Designing a minibinder for a mycobacterial PE domain-containing protein

The target is a PE domain-containing protein from Mycobacteriaceae.

Target sequence: MTDNNRLSIRPDEVTEVTRQLDELANRMQRVVQTETSNLAAIASGRDEVSQRVAHTLNEVLGSFTKASDQGSNEMHEVSATLRSHAGRIAEADLAD

Starting binder: NSIRRLLLRFLMQQAKKAGKKLKKVAKEDGWTPEEMEALKKLLEEKMKKAKESSSEGGIMYHILKTIYYFFLYDDDDDVFFFLL

A model of the two together, with the target as the first chain:
Amino acid sequence: MTDNNRLSIRPDEVTEVTRQLDELANRMQRVVQTETSNLAAIASGRDEVSQRVAHTLNEVLGSFTKASDQGSNEMHEVSATLRSHAGRIAEADLAD
Amino acid sequence: NSIRRLLLRFLMQQAKKAGKKLKKVAKEDGWTPEEMEALKKLLEEKMKKAKESSSEGGIMYHILKTIYYFFLYDDDDDVFFFLL
Repeated sequence: MTDNNRLSIRPDEVTEVTRQLDELANRMQRVVQTETSNLAAIASGRDEVSQRVAHTLNEVLGSFTKASDQGSNEMHEVSATLRSHAGRIAEADLAD
Repeated sequence: NSIRRLLLRFLMQQAKKAGKKLKKVAKEDGWTPEEMEALKKLLEEKMKKAKESSSEGGIMYHILKTIYYFFLYDDDDDVFFFLL
């Protein structure tokens, strides 16, 4: 009979989760910044209506990109926190 | 996986805010129907390009689609569920 109803925490799963989180955050940030910048460069017509519309869209996409950058940084911080907590749990189990 | 779902939820919340901001700016600046249609068309073209060049399972497409929806419609939660 195995151990009692212990919560199964697997260090390999934490490592893989944090790796995927960091990789996904980095790729998302790069895709968002690249696609937003490229699309914004095409938006202008020459008339005042086209320029006003493009300017407004670029402002909003810029704010979205900024929020995405902040979110990606927070994801990296969550990843680092998860690694630190997993390390403390493993160290506590070994050391007394 | 659940990490992808969490990230997508965050991005969709930001896209919702962006779409509402677009609509608010258009209302405050008194945009004409022609200006509204121009932005609608611009978003549709960017959505098409994002769908064609998708490298992350269409994340940018879904972001733009959410912006498009909240720009065109008054904050109707029933329609928002239908889009997700």

All structures and binding effects here are computed predictions; none comes from a measurement.

1. Problem: Suppose the binder carries Leu22Lys. Is it predicted to bind more poorly than the starting design? Solution: Yes, more poorly. Leu22, in the binder's first helix, rests against target Thr56, Leu57 and Val60. With lysine, no reliable binding arrangement emerges, so new contacts cannot be assigned. A charge probably suits this largely nonpolar patch badly. The starting design remains the current lead.

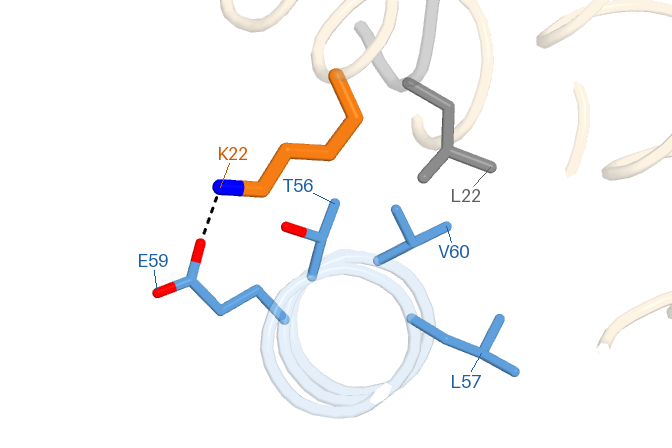
Leu22Lys near target Thr56, Leu57, Glu59 and Val60, with the old side chain gray, the new one orange and target residues blue. In every panel, a dashed line is a polar contact in that particular model; the description keeps to bonds found in a majority of the models.

2. Problem: Is the Trp31Tyr mutant a stronger predicted binder than the current lead? Solution: Yes, far stronger. Trp31, in the loop after the first helix, lies against target Val53 and Thr56. Tyrosine keeps an aromatic ring there, also touches target Arg52, and hydrogen-bonds to Thr56 and the Arg52 backbone. Binder Leu42 gains contact with target Val53 and Ala54, though binder Lys21 and Leu39 lose some packing. Combining a ring with a well-placed hydroxyl plausibly explains the gain. This mutant becomes the current lead.

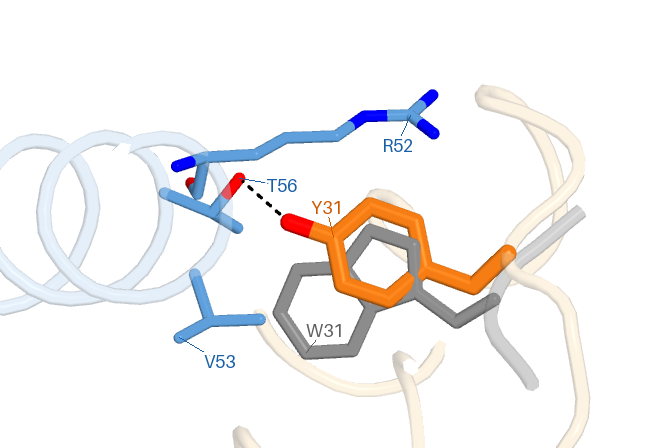
Trp31Tyr with target Arg52, Val53 and Thr56.

3. Problem: Might the Ile63Val mutant be expected to bind more poorly? Solution: No; it should bind better. Both side chains, in the third helix, touch target Phe64. Elsewhere, binder Ser55 gains a hydrogen bond to target Glu35, and binder Lys46 leaves target Leu39. The smaller side chain may let the helix settle differently, but the contacts give no clear cause. Val63 is carried forward.

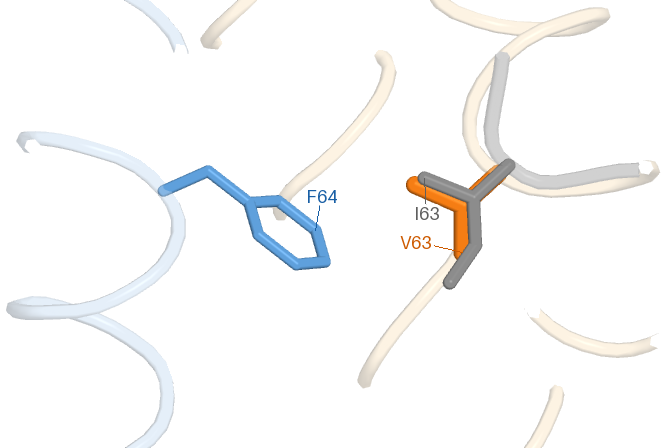
Ile63Val with target Phe64.

4. Problem: Evaluate Leu64Asn: is the predicted binding better, worse or equivalent? Solution: Equivalent. Binder Leu64, in the third helix, only grazes target Leu39 and Leu61, and asparagine finds no lasting partner, while binder Lys46 rearranges its contacts. Leucine apparently contributes little here. The current lead stays.

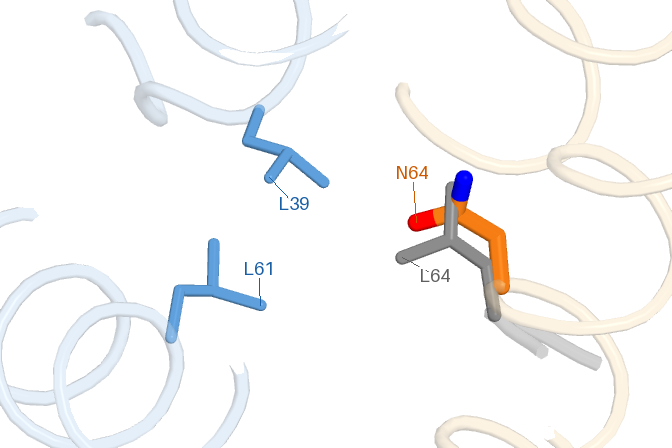
Leu64Asn with target Leu39 and Leu61.

5. Problem: Do Leu11Gln, Leu39Val and Glu56Met together make the modelled association less stable? Solution: Yes, far less stable. In the first helix, Gln11 keeps leucine's contact with target Met28 but trades target Phe64 for a hydrogen bond to target Ser68. Val39, in the second helix, still touches target Val53. Met56, in a loop, replaces a salt bridge to target Arg27 with packing against Arg27 and Met28. Binder Leu22 also loses target Thr56 and Leu57, and Tyr31 loses its bond to the target Arg52 backbone. No single replacement can be blamed, and none is kept.

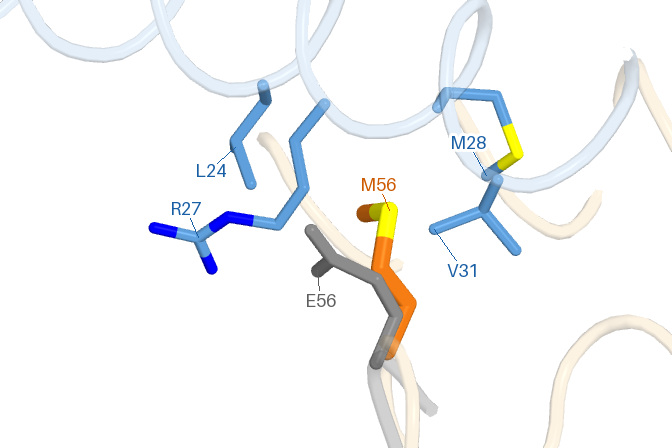
Glu56Met with target Leu24, Arg27, Met28 and Val31, the old binder overlaid on the new pose.

6. Problem: Suppose Ile3Met is present. Does predicted binding become poorer? Solution: No, it is about as good as before. Near the start of the first helix, methionine retains isoleucine's contacts with target Gln20 and Leu24 and adds target Glu23. Either nonpolar side chain seems adequate, and Ile3 stays.

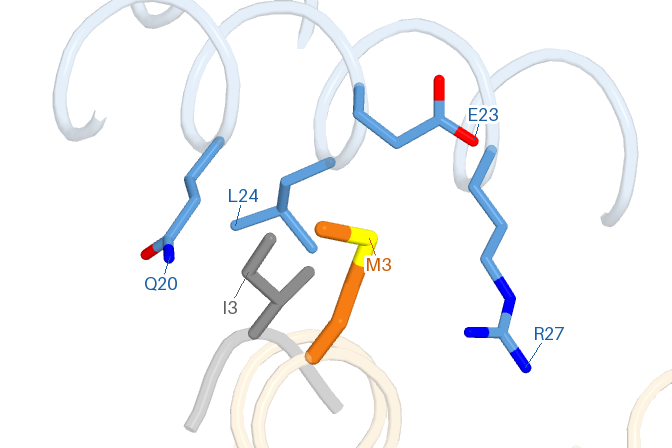
Ile3Met with target Gln20, Glu23, Leu24 and Arg27.

7. Problem: Is the Leu39Ala mutant a stronger predicted binder than the current lead? Solution: No, far weaker. Binder Leu39 sits against target Val53, which alanine scarcely reaches. The hydrogen bonds from binder Tyr31 to the target Arg52 backbone and from binder Ser55 to target Glu35 also vanish. Leucine's bulk may both cover Val53 and support the neighboring loop, so it is retained.

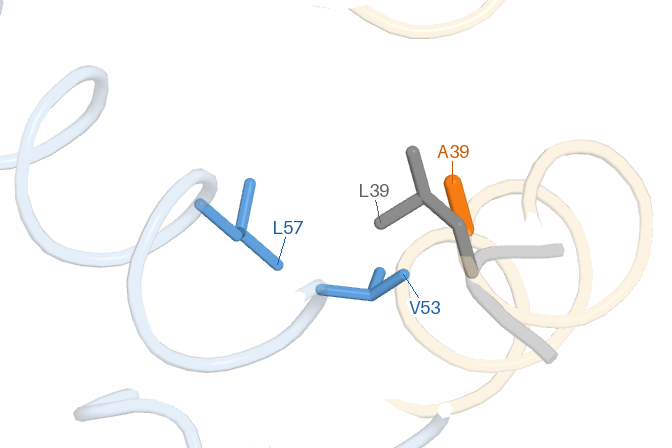
Leu39Ala with target Val53 and Leu57.

8. Problem: Might the Phe10Met mutant be expected to bind more poorly? Solution: No; binding should be similar. Phe10, in the first helix, contacts target Met28 and Gly71. Methionine keeps Met28 and reaches target Leu24 and Met75 instead of Gly71. A flexible hydrophobic chain can apparently substitute for the ring. The current lead is unchanged.

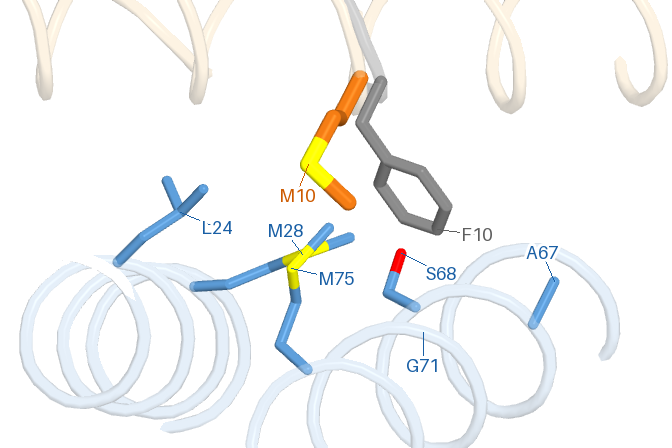
Phe10Met with target Leu24, Met28, Ala67, Ser68, Gly71 and Met75.

9. Problem: Evaluate Phe10Asn: is the predicted binding better, worse or equivalent? Solution: Worse. Asparagine loses target Met28 and only brushes target Gly71, and binder Ile3 loses target Leu24. New contacts from binder Leu8 and Lys46 do not compensate. Together with the methionine result, this suggests that position 10 needs a sizeable nonpolar group. Phe10 stays.

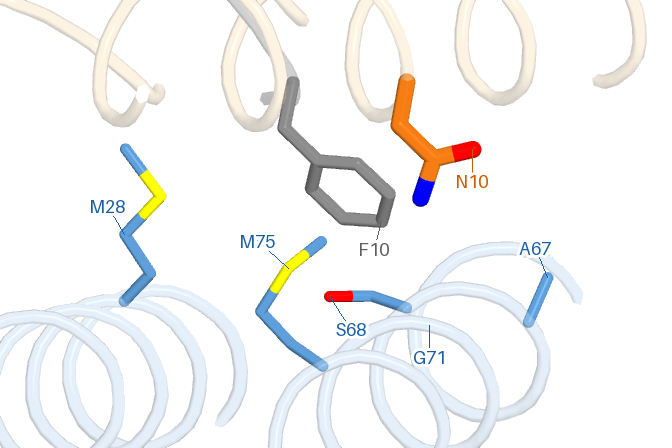
Phe10Asn with target Met28, Ala67, Ser68, Gly71 and Met75.

10. Problem: Does Ala38Ile make the modelled association less stable? Solution: No, stability is about the same. Either residue touches target Val53 from the second helix. Binder Leu39 and Leu42 gain packing, but binder Glu35 loses packing with target Val49 and Arg52, and binder Lys21 loses its hydrogen bond to target Ser63. These changes may cancel, and Ala38 stays.

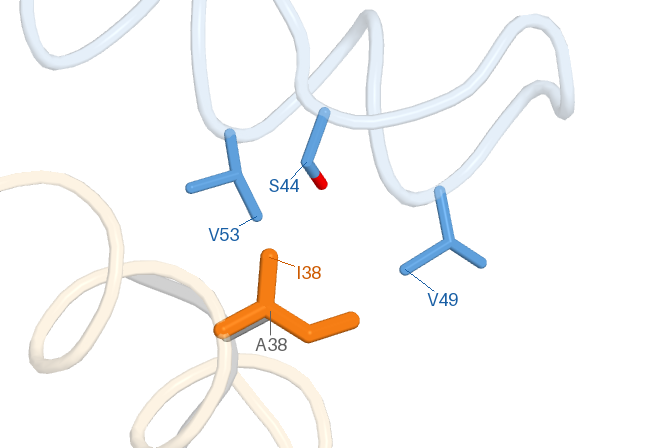
Ala38Ile with target Ser44, Val49 and Val53.

11. Problem: Suppose Glu56Arg is present. Does predicted binding become poorer? Solution: No, it is about as good as before. Binder Glu56 forms a salt bridge with target Arg27 and touches target Val31, whereas arginine makes no persistent contact. Binder Ser55 also loses its hydrogen bond to target Glu35. These polar links seem dispensable, perhaps because water competes for them. The current lead stays.

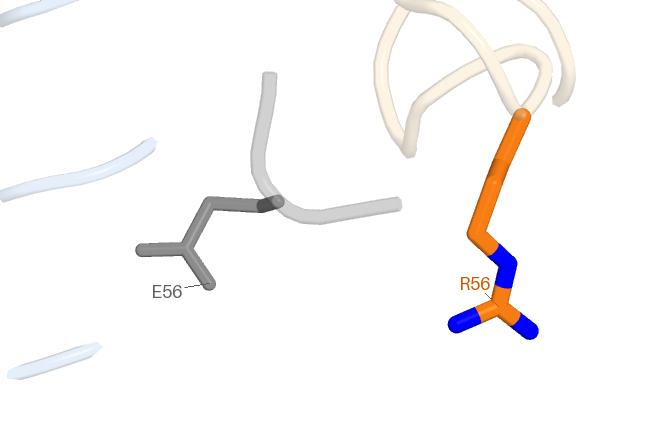
Glu56Arg, the old binder overlaid on the new pose, with no target residue near enough to draw.

12. Problem: Is the mutant combining Ala18Met, Leu22Met and Asp29Trp a stronger predicted binder than the current lead? Solution: No, far weaker. All lie in the first helix. Met18 contacts target Val60, Ser63 and Phe64, a surface alanine hardly reaches. Met22 keeps target Leu57 and Val60 but loses Thr56, and Trp29 preserves a backbone hydrogen bond to target Arg52. Binder Val25, Tyr31 and Leu42 lose target Thr56, Val53 and Ala54, respectively. Added bulk may displace the helix, though the individual effects cannot be separated. None is kept.

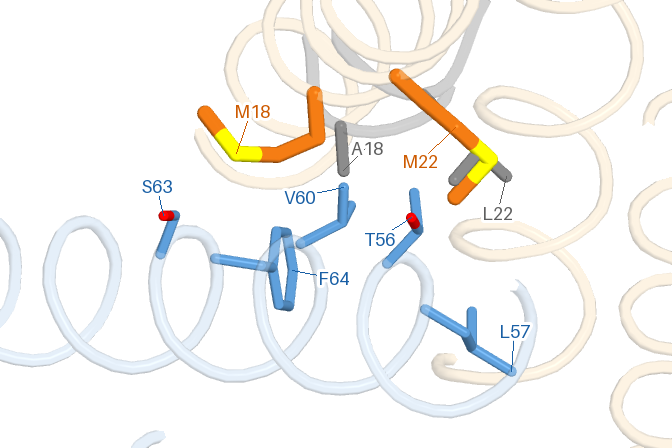
Leu22Met and Ala18Met with target Thr56, Leu57, Val60, Ser63 and Phe64.

13. Problem: Might Leu11Ala, Leu22Glu and Gly30Leu together be expected to give poorer binding? Solution: Yes, much poorer binding is expected. Ala11 keeps target Met28 but loses target Phe64. Glu22 leaves target Thr56 and Leu57 and, despite a hydrogen bond to target Ser63, sits near the like charge of target Glu59. Loop residue 30 only skims target Arg52 either way. Repulsion and lost packing are plausible causes, but neither is isolated. The current lead stays.

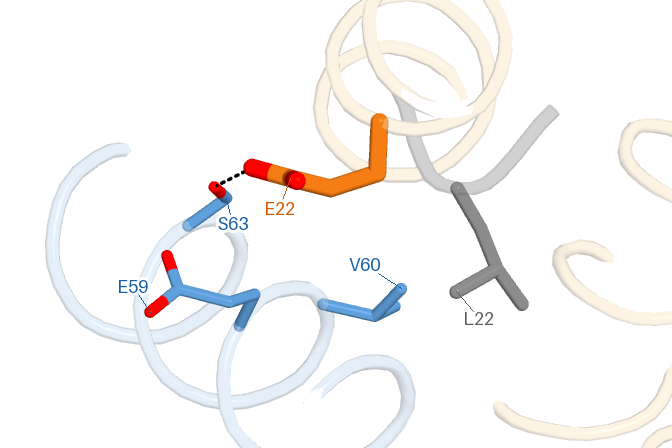
Leu22Glu with target Glu59, Val60 and Ser63, the old binder overlaid on the new pose.

14. Problem: Evaluate Leu22Val, Gly30Ala and Ser55Ala together: is the predicted binding better, worse or equivalent? Solution: Equivalent. Val22 keeps only target Val60, Ala30 has no consistent partner, and loop residue Ala55 touches target Glu35 in place of serine's hydrogen bond. In this combination, a smaller nonpolar residue at 22 is tolerated, suggesting that leucine's full reach is not essential. The current lead stays.

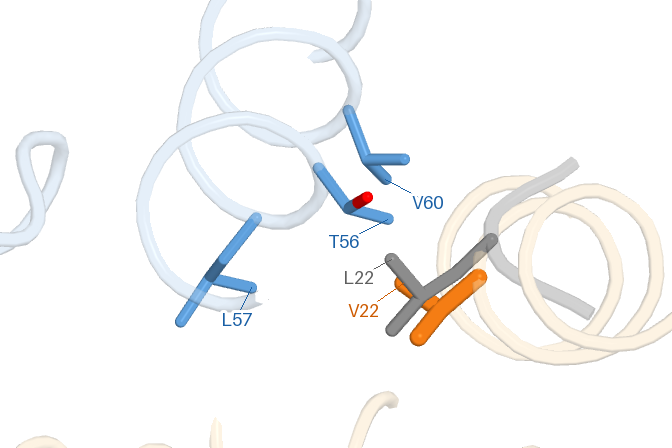
Leu22Val with target Thr56, Leu57 and Val60.

15. Problem: Does Leu39Asn make the modelled association less stable? Solution: Yes, far less stable. Asparagine still touches target Val53, but sets a polar amide against a nonpolar side chain. Binder Tyr31 loses both its hydrogen bond and its packing with target Arg52, and binder Glu35 loses packing there too. As with alanine, the inference is that leucine's hydrophobic bulk organizes this region. Leu39 stays.

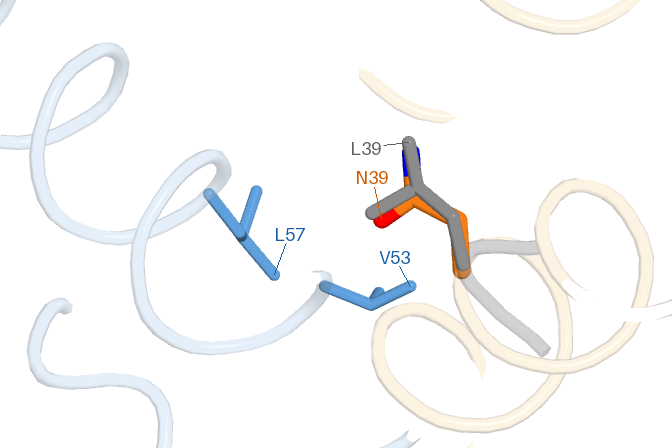
Leu39Asn with target Val53 and Leu57.

16. Problem: Suppose Gln14His, Ala15Gly and Leu64Phe are all present. Does predicted binding become poorer? Solution: No, it improves. In the first helix, His14 keeps glutamine's contacts with target Phe64 and Ala67, and Gly15, like alanine, only grazes that phenylalanine. Binder Phe64 rests against target Asn38 and Leu61, where leucine made only glancing contact. The ring may fill spare space, but no mutant tests it alone. All three replacements enter the current lead.

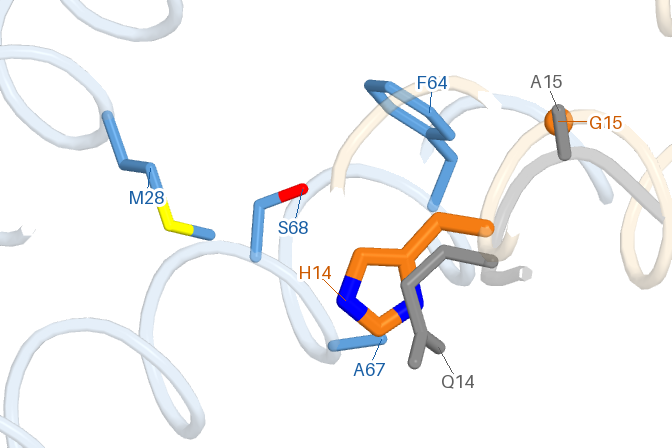
Gln14His and Ala15Gly with target Met28, Phe64, Ala67 and Ser68.

17. Problem: Is the Lys46Gln mutant a stronger predicted binder than the current lead? Solution: No, equivalent. From the second helix, Lys46 hydrogen-bonds to the backbone of target Ser37, Asn38 and Ala40. Glutamine keeps the Asn38 bond and touches target Ala41, while binder Lys49 takes over the Ser37 and Ala40 bonds, which may explain the tolerance. Lys46 stays.

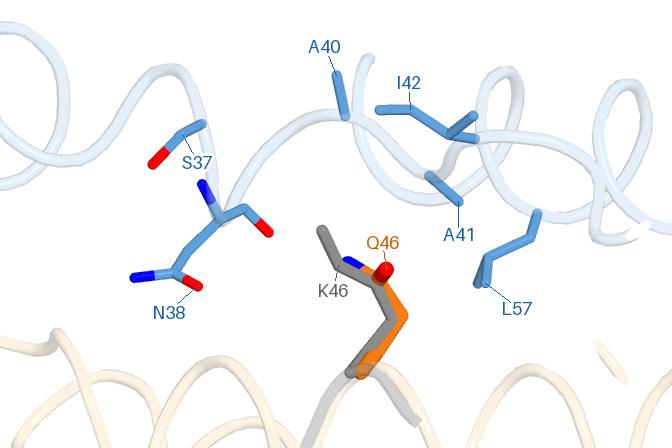
Lys46Gln with target Ser37, Asn38, Ala40, Ala41, Ile42 and Leu57.

The best design carries Gln14His, Ala15Gly, Trp31Tyr, Ile63Val and Leu64Phe. It is predicted to bind far better than the starting design, with a confidently modelled interface.

Final binder: NSIRRLLLRFLMQHGKKAGKKLKKVAKEDGYTPEEMEALKKLLEEKMKKAKESSSEGGIMYHVFKTIYYFFLYDDDDDVFFFLL

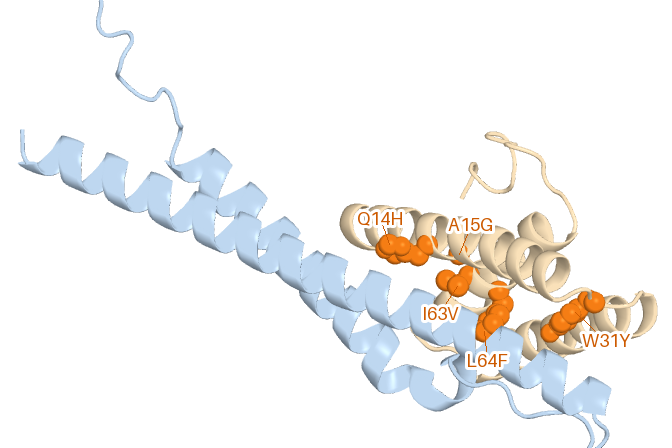
The final complex, with the target pale blue, the binder pale orange and side chains that differ from the start as orange spheres.

The predictions favor a largely hydrophobic interface, with binder Tyr31 hydrogen-bonding to target Thr56 and the Arg52 backbone, and binder Leu39 against target Val53. Binder position 22 suits leucine, or possibly valine, near target Val60. Position 10 suits phenylalanine or methionine near target Leu24, Met28 and Met75. Valine is preferred to isoleucine at 63, and His14, Gly15 and Phe64 are favored as a set. Binder positions 3, 38, 46 and 56 tolerate some variation. The predictions argue against a small or polar residue at 39, a short polar one at 10, charge at 22, and enlarging 18 and 29 alongside methionine at 22.